# Substitutions in a minibinder against a Neisseria shayeganii DUF3019 protein

The target was a DUF3019 domain-containing protein from Neisseria shayeganii.

Target sequence: MNRQAVLSTVLLCCTTPLAHALDERDQGEYVVLNTEERPTAMQMRFFLSGAQWMMDGRQAPQAWRPVCRAEGPCRLIDADENDILAWKAVLPWHWQPLAFSCIKNQSMAFCRVTHSQDPNRRAYWMFALLNQPAQAIPLNRLR

Starting binder sequence: MSKDRNELIFSLFFDFQEVLSESTSKGLSKEEVKKKVKEIQKKHKGDAKKLKPQLEKFENMFKQLGVEIDFN

Backbone model:
Amino acid sequence: MNRQAVLSTVLLCCTTPLAHALDERDQGEYVVLNTEERPTAMQMRFFLSGAQWMMDGRQAPQAWRPVCRAEGPCRLIDADENDILAWKAVLPWHWQPLAFSCIKNQSMAFCRVTHSQDPNRRAYWMFALLNQPAQAIPLNRLR
Amino acid sequence: MSKDRNELIFSLFFDFQEVLSESTSKGLSKEEVKKKVKEIQKKHKGDAKKLKPQLEKFENMFKQLGVEIDFN
Repeated sequence: MNRQAVLSTVLLCCTTPLAHALDERDQGEYVVLNTEERPTAMQMRFFLSGAQWMMDGRQAPQAWRPVCRAEGPCRLIDADENDILAWKAVLPWHWQPLAFSCIKNQSMAFCRVTHSQDPNRRAYWMFALLNQPAQAIPLNRLR
Repeated sequence: MSKDRNELIFSLFFDFQEVLSESTSKGLSKEEVKKKVKEIQKKHKGDAKKLKPQLEKFENMFKQLGVEIDFN
């Protein structure tokens, strides 16, 4: 029987790493990458107003337009560990051990990914939560 | 213009999320919301087949506002 394997599975789930919450260093402008991982005209801008994450969007070079604010259906909150585990599962295996921190609403998540041995190396993903399973969309930071 | 899946998904998200947010913040009438949704449907009609499985969440969110959407 696999009693030791069952215990190992439970311990592994309990030890899945979570990154420190998104903070002011994650504010910025991001470009949506296409399926060939090349920049598109679609961009997002994330920023804090107090403790509340806000988001603007645009199709460059159009002006930024507000999308997510403190009120309304787009309001962004911290994602929990179960959310993150479900979203990570759609990514290739080498993303699984990395530390994710995310904000979310009903329709999307914005995640920072850090490498444990180089926390200054940050990657960013959007997850579209419009259907199951979540669809991962890579982002590049512009500034 | 690209028909890349990531661009289409993000464009759809951006268009509908903006209408939802505007409806709440500006108090749009149901008829104004329906008009805006119809314009978005027309914009994406050529890609409707690729987008239909991803739109169920927005259909439910608009239904909560009293707006029935059919992404045929």

All complexes described here were computer models, and every binding outcome was predicted from them rather than measured.

## N6S and P53N

The first variant, N6S in binder helix 1 with P53N in helix 3, was predicted to diminish binding greatly. Binder N6 had hydrogen-bonded to the backbone of target L33 and rested against target N34 and I137, while binder P53 only grazed the target. Serine may have been too short to replace asparagine, but the variant could not be placed reliably, and neither substitution was tested alone. The starting design remained the running best.

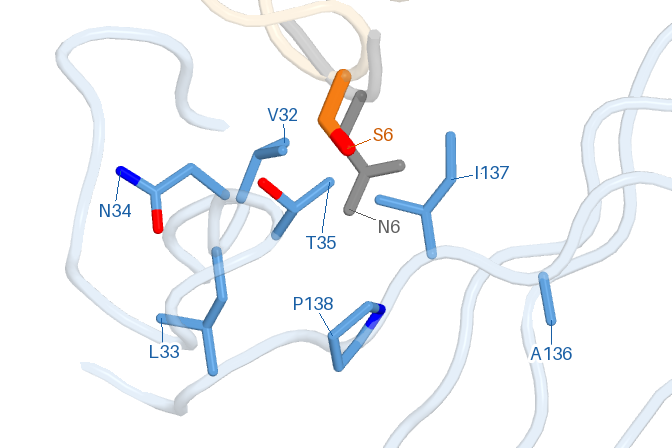
N6S near target L33, N34 and I137, with the old side chain in gray, the new one in orange and target residues in blue. Each close-up shows one of several predicted models, with close polar atoms joined by dashes; the discussion ignores those that don't recur across predictions.

## F13E and M61S

Predicted binding fell sharply with F13E in helix 1 and M61S in helix 3. Binder F13 had lain against target S107 and three methionines, M55, M108 and M126. Glutamate hydrogen-bonded to S107 but brought a charge into this greasy patch, where shedding water was probably costly. Serine also gave up most of binder M61's contact with target Q106, so either change could have contributed. Both were discarded.

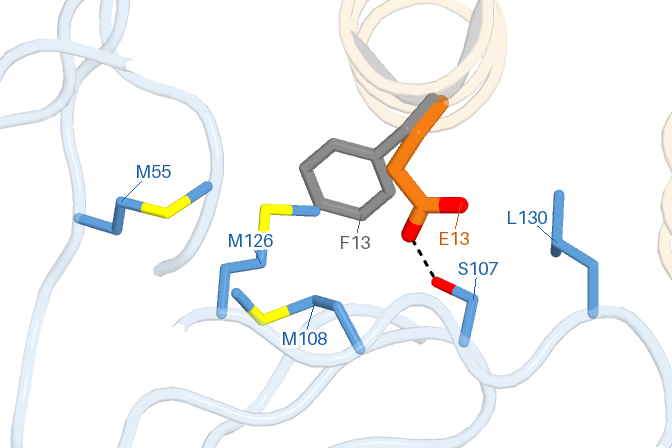
F13E among target M55, S107, M108 and M126.

## Q54V

Q54V, in helix 3, was predicted to boost binding. Valine kept the contact with target L130 but could not make glutamine's hydrogen bond to target Q135, which bonded to binder R5 instead. Among other shifts, binder F10 reached target I137, and binder F13 traded target M55 for A128. A small nonpolar side chain plausibly suited the neighboring leucine, and this variant became the running best.

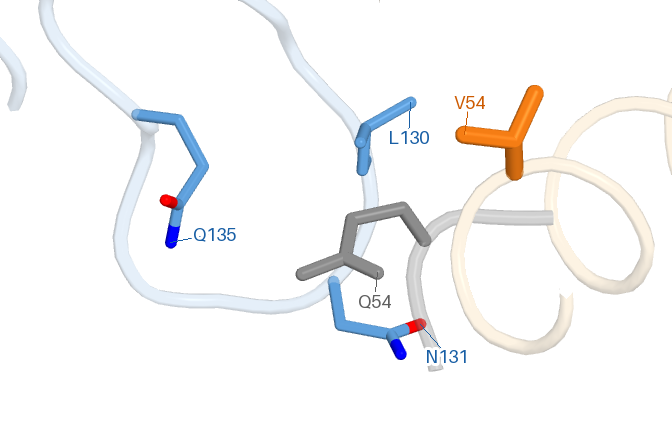
Q54V beside target L130, N131 and Q135.

## D4L and S21D

Combining D4L in the binder's N-terminal loop with S21D in helix 1 diminished predicted binding. Binder D4 had touched target N34 and T35, hydrogen-bonding to both the backbone and side chain of T35. Leucine lost these contacts and made only a backbone hydrogen bond to target Q135. Binder position 21 met the target lightly before and after. Losing the polar anchor seemed the likelier cause, though it was not isolated, and the pair was dropped.

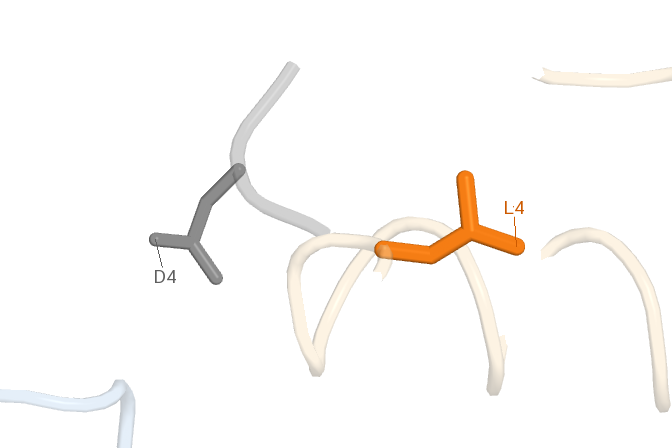
D4L, with the old binder laid onto the new pose and no target residue close enough to draw.

## F13Y

F13Y left predicted binding about the same. The ring stayed against target S107, M108 and L130 and added a hydrogen bond to the S107 backbone, but lost target M126 and A128. Binder Q17 and S21 also gained hydrogen bonds. The polar gains may have only offset the lost packing, and the running best kept phenylalanine.

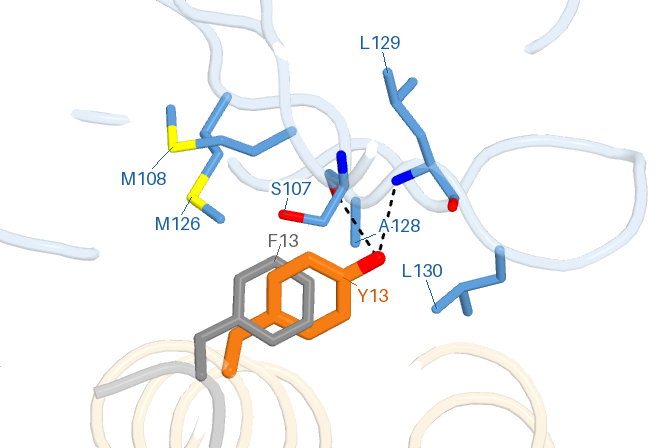
F13Y with target S107, M108, M126, A128 and L130.

## M61I

A boost in binding was predicted for M61I. Methionine had touched target Q106 and S107, whereas isoleucine touched only Q106, so the local contacts did not explain the gain. Elsewhere, binder I9, Q17 and E18 gained contacts while F10 and F14 each lost one. The less flexible side chain may have helped seat the helices. M61I joined Q54V in the running best.

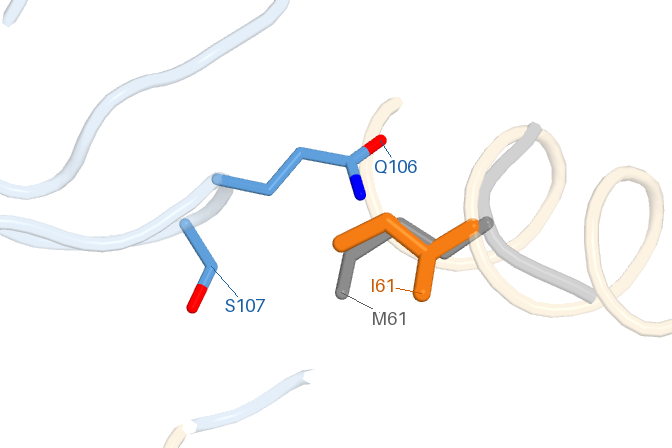
M61I next to target Q106 and S107.

## K57Y

In helix 3, K57Y was predicted to diminish binding severely. The lysine had stretched along target Q106, S107, L129 and L130, hydrogen-bonding to the backbones of Q106 and L129. Tyrosine retained contact with S107 and L130 but made neither bond. A flexible chain ending in an amino group could apparently bridge two target loops in a way the rigid ring could not, and binder K57 stayed.

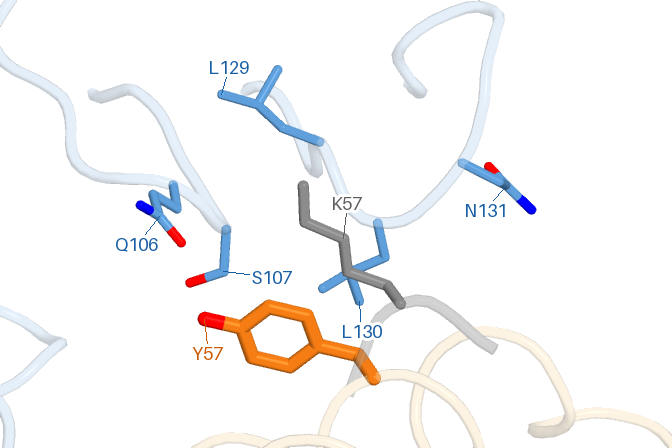
K57Y among target Q106, S107, L129 and L130.

## Q17L

Modeled binding rose with Q17L in helix 1. Glutamine had sat against target V67 and C74 and hydrogen-bonded to target S107. Leucine preserved the packing without the bond, suggesting that a nonpolar match to these hydrophobic neighbors was worth more than the polar interaction. The substitution was carried forward.

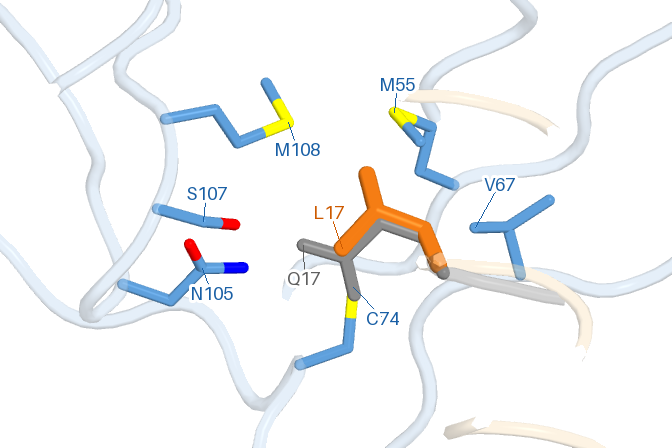
Q17L near target V67, C74, S107 and M108.

## E7D and I61K

E7D in helix 1, together with I61K, brought a large drop in predicted binding. Binder E7 had contacted target T40, and binder I61 had contacted target Q106. The variant gave no dependable arrangement from which to read new contacts. Shortening the acid or putting a charge at a nonpolar position might each have hurt, and neither change was kept.

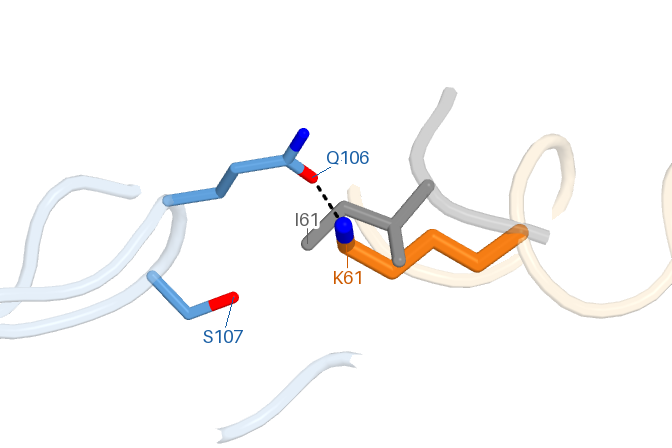
I61K beside target Q106 and S107.

## L17I and N60R

The variant carrying L17I and, in helix 3, N60R was predicted to bind far more weakly. Isoleucine still met target V67 and C74, and arginine only brushed the target. However, binder F14 and E18 lost their packing against target R65, as did binder S21 against target V67. Isoleucine branches closer to the backbone than leucine and may have shifted helix 1, although an effect of arginine could not be excluded. The running best was unchanged.

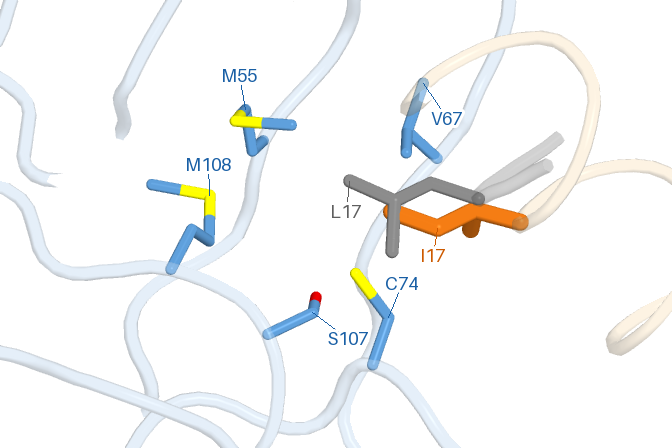
L17I with target M55, V67, C74 and M108.

## E18R

Reversing a helix 1 charge with E18R made little difference to predicted binding. Glutamate had formed a salt bridge with target R65, and arginine stayed against that residue despite their like charges. The bridge therefore seemed to contribute little, as often happens where water screens charges. Binder E18 was retained.

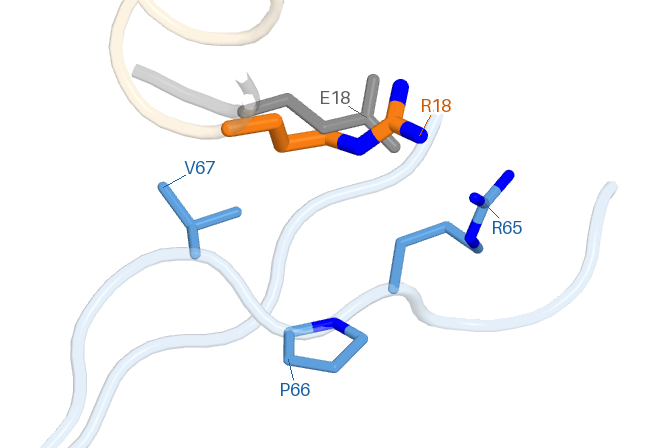
E18R alongside target R65, P66 and V67.

## N60F

Binding was predicted to hold steady with N60F. Asparagine had skimmed target N131, and phenylalanine made similarly faint contact with target Q106. The larger ring apparently found little surface to cover at this edge of the interface, and it was not adopted.

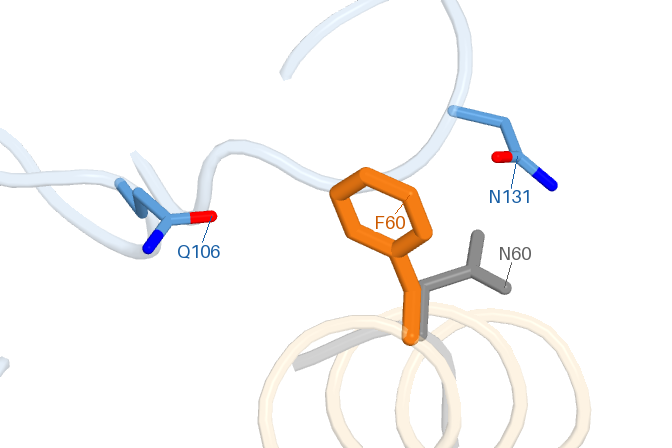
N60F near target Q106 and N131.

## Q64Y

Q64Y, farther along helix 3, strongly diminished computed binding. Glutamine had hydrogen-bonded to target Q106, whereas tyrosine found no lasting contact. Binder T24 also came away from target E71. The amide probably offered a reach and bonding geometry that the bulky ring could not reproduce, and the running best kept Q64.

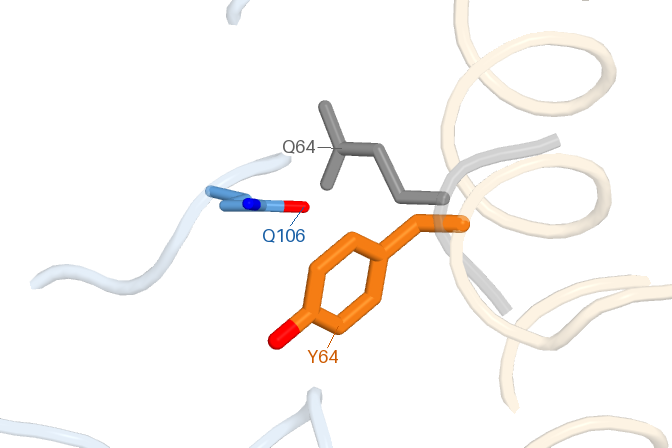
Q64Y beside target Q106.

## N6Y and F10V

Together, the helix 1 substitutions N6Y and F10V were predicted to boost binding. Tyrosine gave up asparagine's bond to the target L33 backbone but spread across target N34, T35, Q135, I137 and P138, hydrogen-bonding to Q135. Valine kept phenylalanine's contacts with target V32, M42, M44 and M126 and added I137. Binder F14 also gained target Q43 and M44 while leaving R65.

The smaller residue may have let the helix settle while the larger one covered more surface, but their contributions were not separated. Both entered the running best.

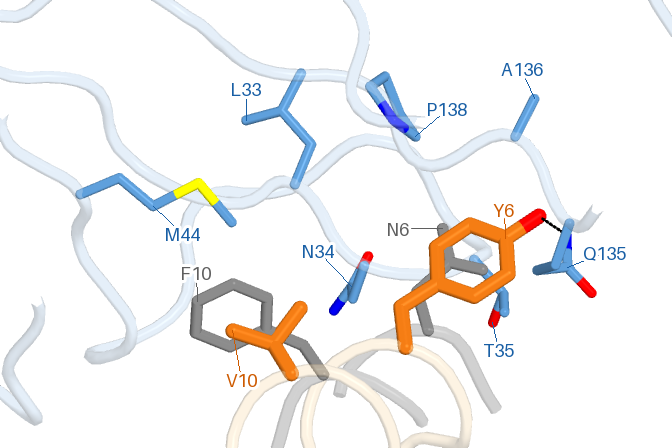
N6Y and F10V with target N34, T35, M44, Q135 and P138.

## T24V and V54H

Weaker binding was predicted when T24V in helix 1 was paired with V54H. Binder position 24 still lay against target E71 and G72, and position 54 against target L130. The losses appeared elsewhere: binder E18 no longer packed against target R65, and binder K57 lost its bond to the target L129 backbone. This suggested an indirect disturbance, and the pair was set aside.

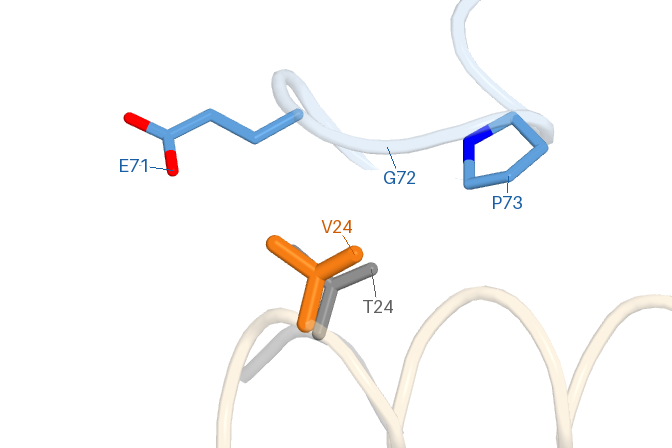
T24V near target E71, G72 and P73.

## E7S and I9V

Shortening two helix 1 side chains with E7S and I9V left modeled binding essentially level. Serine replaced glutamate's packing against target T40 and M42 with a hydrogen bond to T40, while valine maintained isoleucine's contact with target I137. Binder D4 lost packing against target T35, and binder Y6 lost its bond to target Q135. These changes seemed tolerable but were not carried forward.

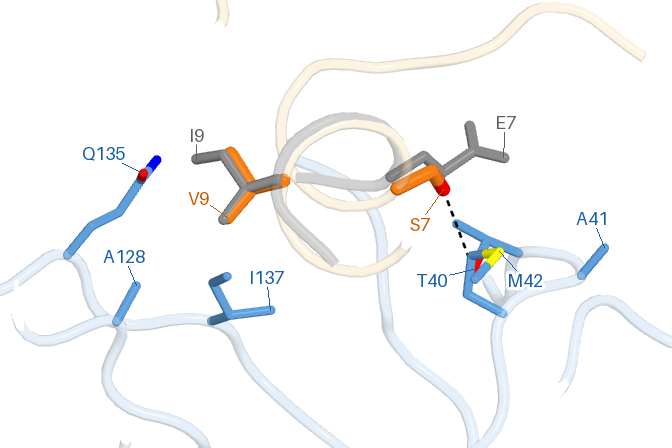
I9V and E7S with target T40, M42, Q135 and I137.

## V54H

On its own, V54H was predicted to diminish binding. Histidine still touched target L130, but binder F13 lost that contact, and binder K57 lost both its packing against target S107 and its bond to the L129 backbone. That bond disappeared in both histidine variants, suggesting that the larger, more polar ring disturbed its neighbors. Valine, which had also outperformed glutamine here, was kept.

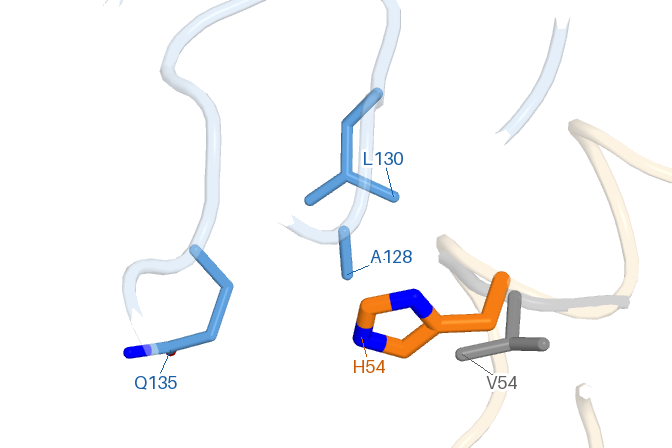
V54H among target A128, L130 and Q135.

## S21T

S21T had no clear effect on predicted binding. Threonine preserved serine's hydrogen bond to the backbone of target V67 and added contact with target R69. Either hydroxyl appeared to serve, with little benefit from the extra methyl group, so serine remained.

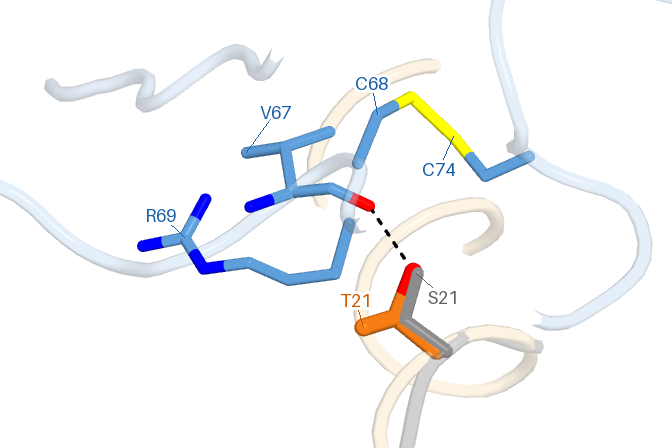
S21T near target V67, C68 and R69.

## The design with N6Y, F10V, Q17L, Q54V and M61I

The overall best design carried these five substitutions and was predicted, with a confidently modeled interface, to bind far better than the starting design.

Final binder sequence: MSKDRYELIVSLFFDFLEVLSESTSKGLSKEEVKKKVKEIQKKHKGDAKKLKPVLEKFENIFKQLGVEIDFN

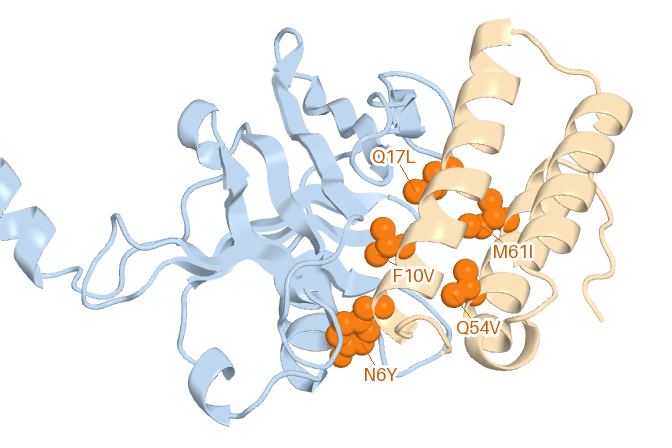
The whole final complex, with the target in pale blue, the binder in pale orange and the side chains that differ from the start as orange spheres.

## What the predictions favored for this target

Along binder helix 1, the predictions favored nonpolar side chains facing the target's hydrophobic strands. Binder F13 covered target M108 and M126, with tyrosine an acceptable alternative, while binder L17 suited target V67 and C74 better than glutamine did. Binder Y6 and V10 were favored as a pair, and F14 made broad contacts but was never varied. On helix 3, compact nonpolar residues were preferred: valine at 54 against target L130, and isoleucine at 61 beside target Q106.

The polar residues with the clearest predicted value were binder K57, bridging the backbones of target Q106 and L129, and binder Q64, bonding to target Q106. Binder D4 may also have mattered, though it was changed only in a pair. By contrast, the binder tolerated E18R, S21T, N60F and the E7S and I9V pair without clear gain.

The predictions argued against tyrosine at binder position 57 or 64 and histidine at 54. Paired substitutions also gave reason, with less certainty, to avoid a charge at 13 or 61, serine at 6 and isoleucine at 17.